Interviewer: The target is a lactoylglutathione lyase-like lyase from Pseudomonadota: MIGYTMVGTRDLLQAGEFYDPLMAGIGFERCYSDDVVISWGSKADESVARFFVGLPFDGKAASVGNGNMTAFRVDDAETIDRLHALSVQNGGSSEGKPGLRPQYGPGFYAAYIRDPDGNKIAFVCYDA

The starting design is a 63-residue minibinder: MSLAEMQDEVQDLLDEIRRRAREGGLSQEVAAEARRVAHGAQMDGTRESFEEALETLRELAAQ

Where do they meet?

Designer: Mainly, binder helices 1 and 2 lie against target strands bearing Y4, Y32, S39, R50 and F52, and loops bearing D34, K43 and E46. All structures and effects here are computed, not measured.

Interviewer: What does Q7→R do in helix 1?

Designer: Predicted affinity falls. Q7 hydrogen-bonds to the target's R50 and K43 backbone. The mutant cannot be placed reliably, perhaps because arginine brings a positive charge near R50.

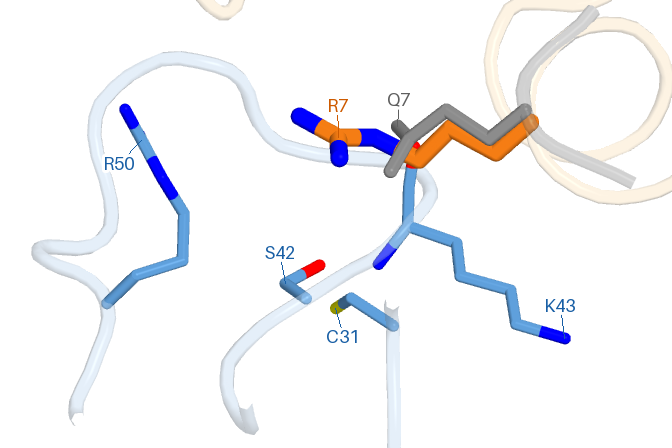
Q7→R, with the old side chain gray, the new one orange, and target C31, S42, K43 and R50 blue. Here and below, any dashes link polar atoms that lie close in one sampled model; the text counts only contacts that most of the models share.

Interviewer: And Q42→Y, in helix 2?

Designer: It scores far below the parent sequence. Q42 rests against target Y32 and F52 and hydrogen-bonds to S39 and R50. Tyrosine may be too bulky there, and no dependable binding arrangement emerges.

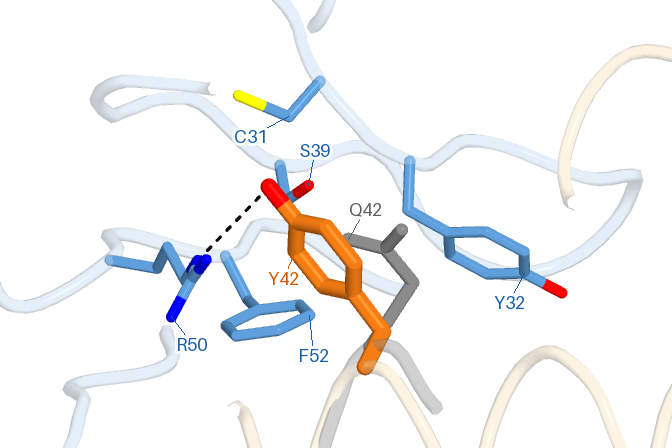
Q42→Y beside target Y32, S39, R50 and F52.

Interviewer: What about Q11→M, in helix 1?

Designer: That is expected to hurt badly. Q11 hydrogen-bonds to the backbone of target S33. Methionine lacks the amide for that bond, which may explain why the binder's placement becomes uncertain.

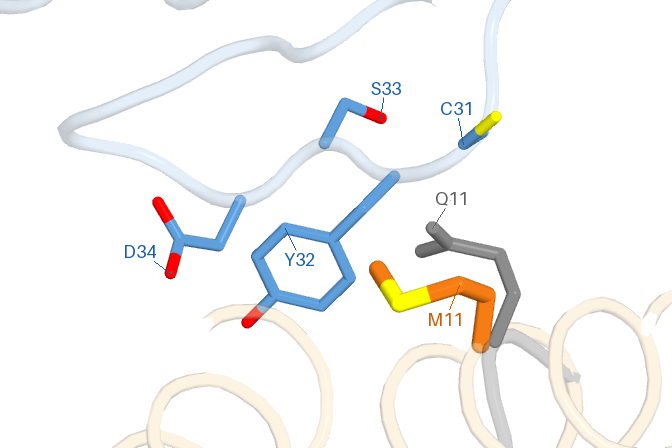
Q11→M laid onto the parent's pose, near target Y32, S33 and D34.

Interviewer: How does A4→K fare?

Designer: It is predicted to be tolerated, with no real gain. Early in helix 1, A4 touches target K43 and shares a backbone hydrogen bond with it. Lysine stays in contact but loses the bond and brings like charges together, so the contacts don't explain the tolerance. A4 stays.

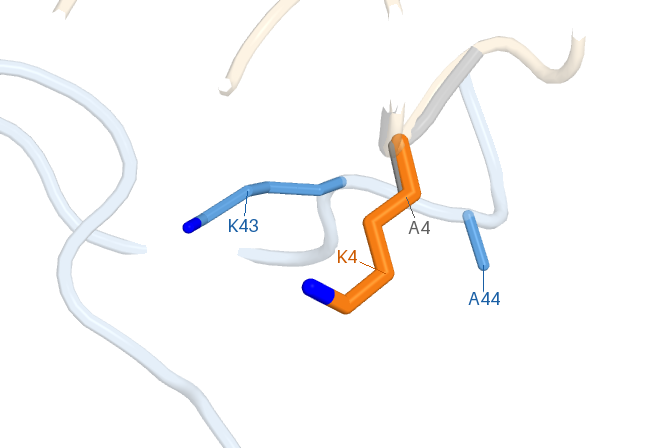
A4→K beside target K43 and A44.

Interviewer: And A38→R, in helix 2?

Designer: The mutant is a much poorer predicted binder. Alanine's methyl group sits against target Y32. A long, charged arginine probably cannot fit there, and the modelled complex becomes unreliable.

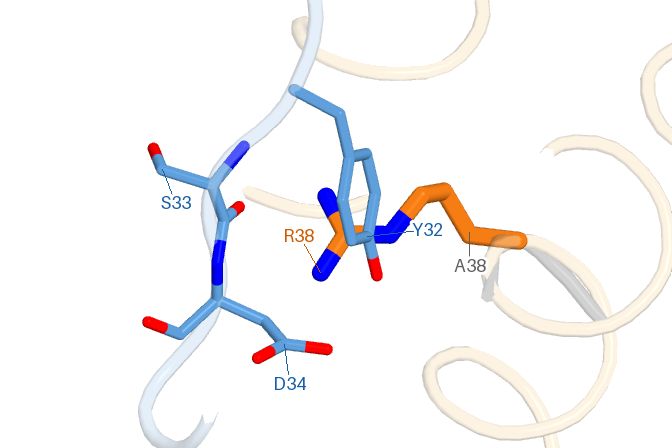
A38→R laid onto the parent's pose, near target Y32, S33 and D34.

Interviewer: What happens with Q42→E?

Designer: Predicted affinity rises, and the replacement joins the parent sequence. Glutamate keeps the contacts with target Y32 and F52 and the hydrogen bond to S39, while the bond to R50 becomes a salt bridge. It likely benefits from adding a complementary charge with almost no change in shape.

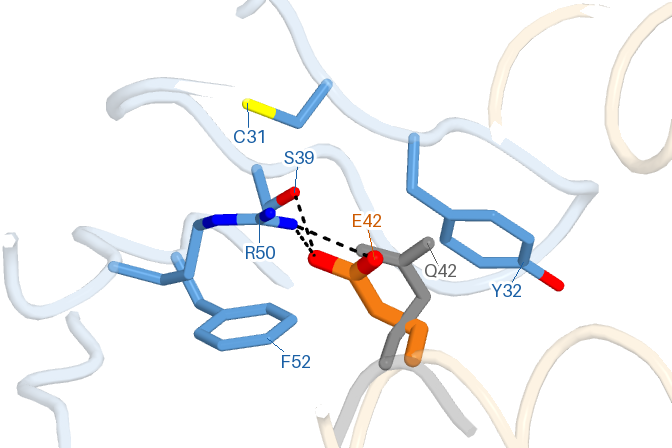
Q42→E among target Y32, S39, R50 and F52.

Interviewer: And L3→Q, near the start of helix 1?

Designer: It scores below the parent sequence. Both side chains lie against target E46, so the contacts offer no clear reason.

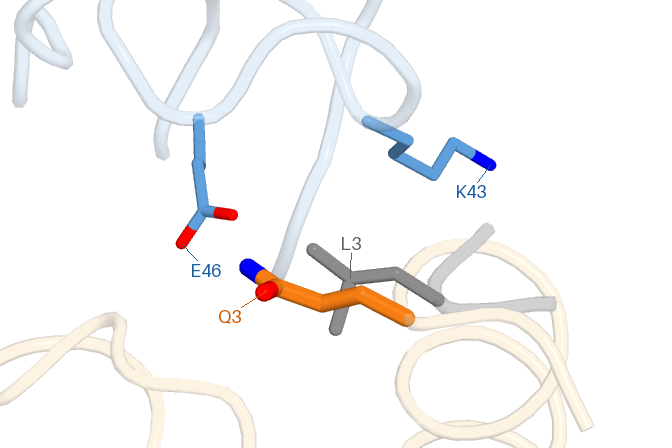
L3→Q with target K43 and E46.

Interviewer: What does R47→D do in helix 3?

Designer: It is predicted to be damaging. R47 only grazes target E46, but aspartate puts a negative charge beside that glutamate. Repulsion plausibly matters even at this edge of the interface.

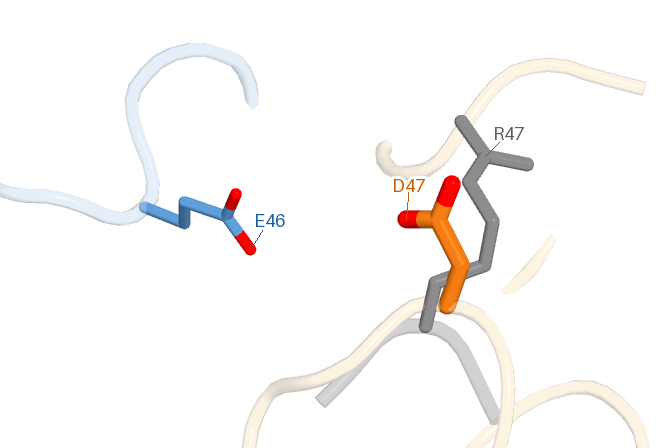
R47→D beside target E46.

Interviewer: How about R18→K, in helix 1?

Designer: Predicted affinity drops. In this parent, R18 leans on target D34 and forms a salt bridge with D35, and lysine keeps only the bridge. Binder H39 also shifts from target Y32 to V37. Arginine's broad end group seems to supply something beyond charge.

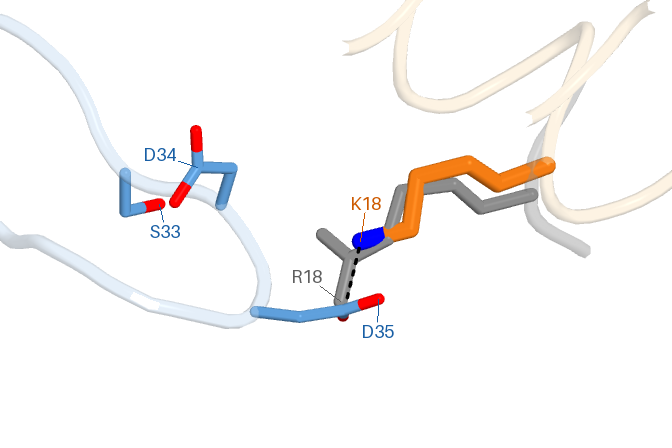
R18→K near target S33, D34 and D35.

Interviewer: And Q11→E?

Designer: This mutant scores far below the parent sequence, with no trustworthy placement. Glutamate resembles glutamine in shape but cannot donate a hydrogen bond. Neither can methionine, which suggests that the backbone of target S33 needs a donor here.

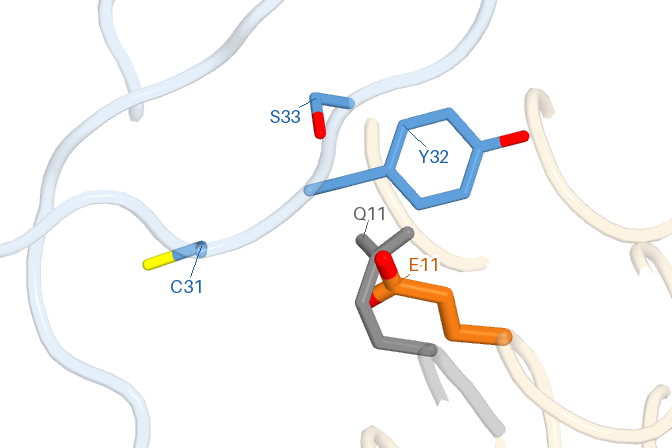
Q11→E beside target C31, Y32 and S33.

Interviewer: What does Q7→R do in the current parent sequence?

Designer: Now it is predicted to be advantageous, and it is carried forward. R7 lies against target C31 and K43 and keeps the hydrogen bond to the K43 backbone, though it sits near positive R50. Binder A4 gains contact with target A44, and binder E42 and R47 gain backbone hydrogen bonds to target R50 and E46, respectively. Only E42 distinguishes this from the earlier Q7→R mutant, so its negative charge probably offsets the repulsion between the arginines.

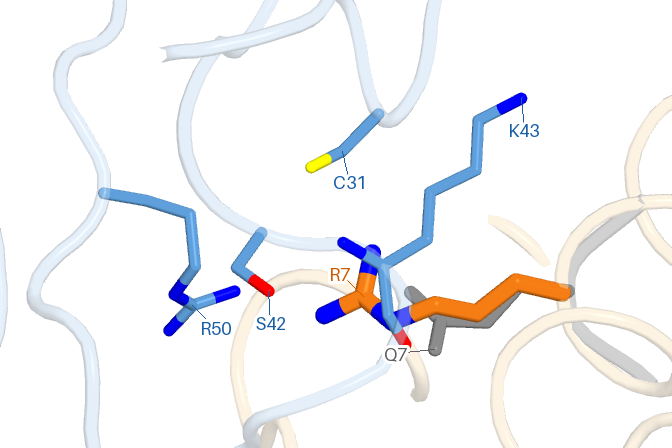
Q7→R among target C31, S42, K43 and R50.

Interviewer: And E42→P?

Designer: Predicted affinity falls steeply. E42 engages target Y32, S39, R50 and F52. Proline removes the carboxylate and may distort helix 2, and the binder no longer has a well-defined position.

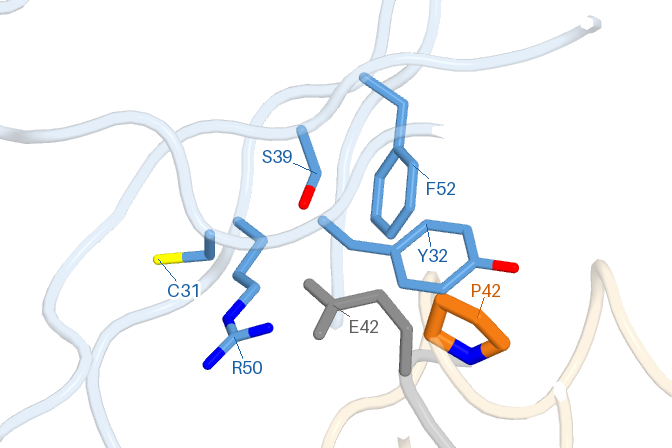
E42→P with target Y32, S39, R50 and F52.

Interviewer: How does H39→L fare, in helix 2?

Designer: It gives a better predicted binder, which becomes the parent sequence. Histidine touches target Y32 and makes a backbone hydrogen bond to it, whereas leucine keeps just the packing. Binder R35 gains contact with target V36, while binder A4, A38 and M43 lose theirs with A44, Y32 and F52, respectively. A nonpolar side chain may suit the tyrosine ring well enough to outweigh those losses.

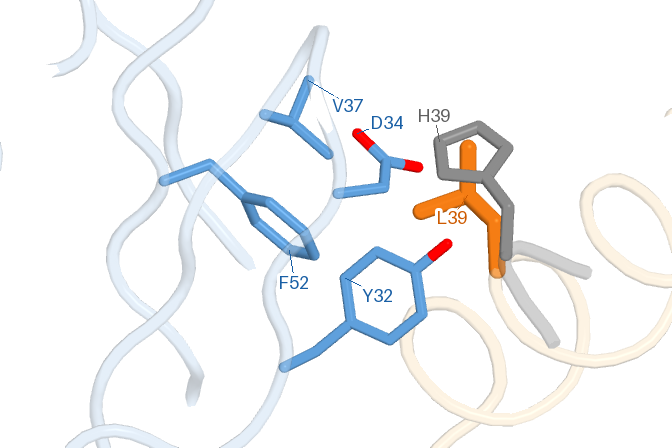
H39→L near target Y32, D34, V37 and F52.

Interviewer: What about R7→A?

Designer: It is expected to hurt greatly. Alanine still touches target K43 but cannot reach C31. Binder E42 and M43 lose backbone hydrogen bonds to target R50, as R47 does to target E46. New contacts at binder A4 and E42 apparently cannot compensate.

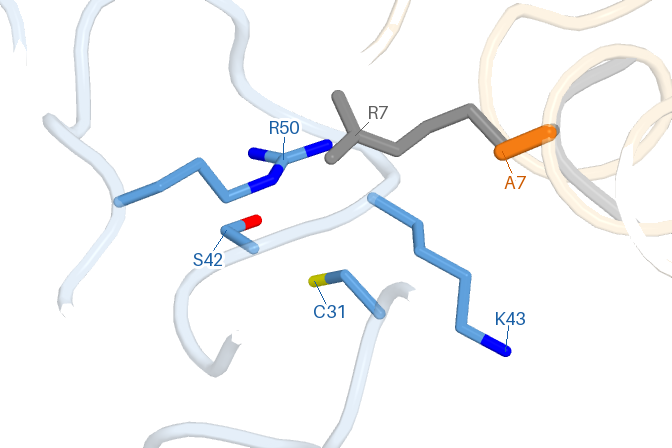
R7→A beside target C31, S42, K43 and R50.

Interviewer: And M1→Q?

Designer: Predicted affinity is essentially unchanged, so M1 stays. Neither residue makes lasting contact with the target from this terminal loop, although binder R18 gains some packing against target D35.

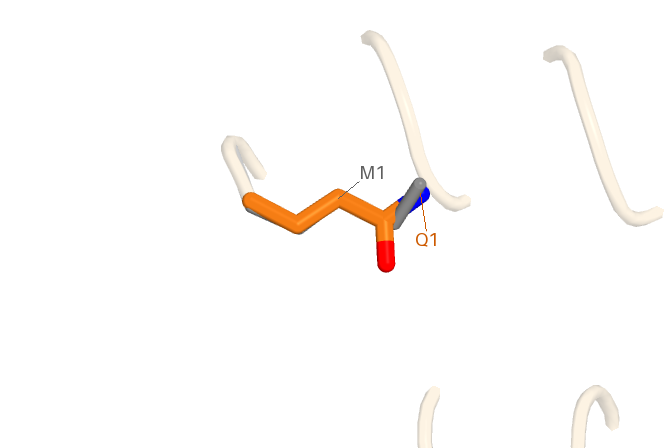
M1→Q, with no target residue close enough to draw.

Interviewer: What happens with R7→E?

Designer: It scores far below the parent sequence. Glutamate forms a salt bridge with target R50 but gives up the contacts with C31 and K43. Binder M43 regains target F52, yet binder E42 loses its packing against S39, and both lose their backbone bonds to R50. Together with alanine, this suggests that arginine's reach matters more here than pairing with R50.

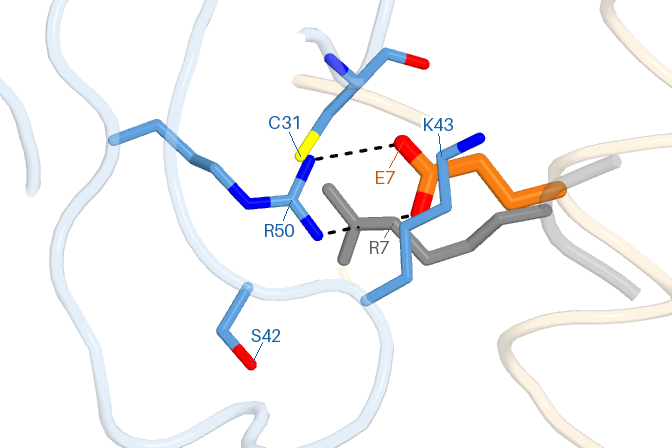
R7→E with target C31, S42, K43 and R50.

Interviewer: And D8→N, in helix 1?

Designer: It is predicted to be tolerated, without benefit, so D8 stays. The salt bridge to target K43 becomes a hydrogen bond, and binder R7 gains one to the backbone of target S42. These may make up for the lost charge pair.

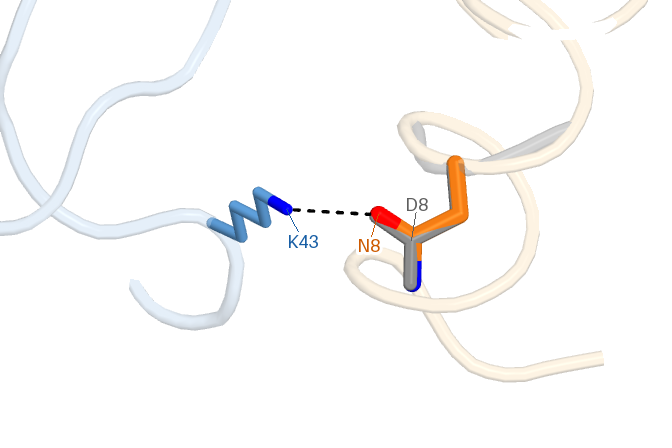
D8→N beside target K43.

Interviewer: Which design comes out best overall?

Designer: The one carrying Q42→E + Q7→R + H39→L, a far better predicted binder than the start, with a confidently modelled interface: MSLAEMRDEVQDLLDEIRRRAREGGLSQEVAAEARRVALGAEMDGTRESFEEALETLRELAAQ

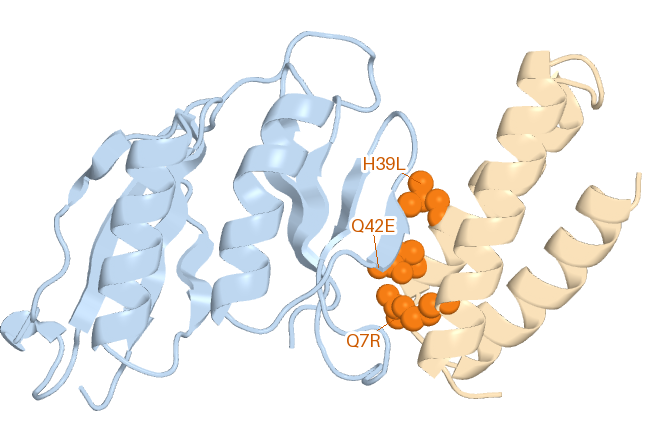
The final complex, with the target pale blue, the binder pale orange, and the side chains changed by Q42→E + Q7→R + H39→L as orange spheres.

Interviewer: So what does this target want from a binder?

Designer: The predictions favor glutamate at binder position 42, nestled against target Y32 and F52 and bonded to S39 and R50. In the final model, its link to R50 is a backbone hydrogen bond rather than the earlier salt bridge. With that glutamate present, they favor arginine at 7, reaching target C31 and K43. They also favor leucine at 39 against target Y32 and glutamine at 11 for the S33 backbone. Near the target's acidic loop residues, arginine is preferred at binder positions 18 and 47, and leucine at 3. Positions 1, 4 and 8 each tolerate the one replacement tried.

They argue against tyrosine or proline at 42, arginine at 38, methionine or glutamate at 11, alanine or glutamate at 7, and aspartate at 47 beside target E46. Neighboring charges are best judged together, since arginine at 7 is expected to hurt alongside Q42 and to help alongside E42.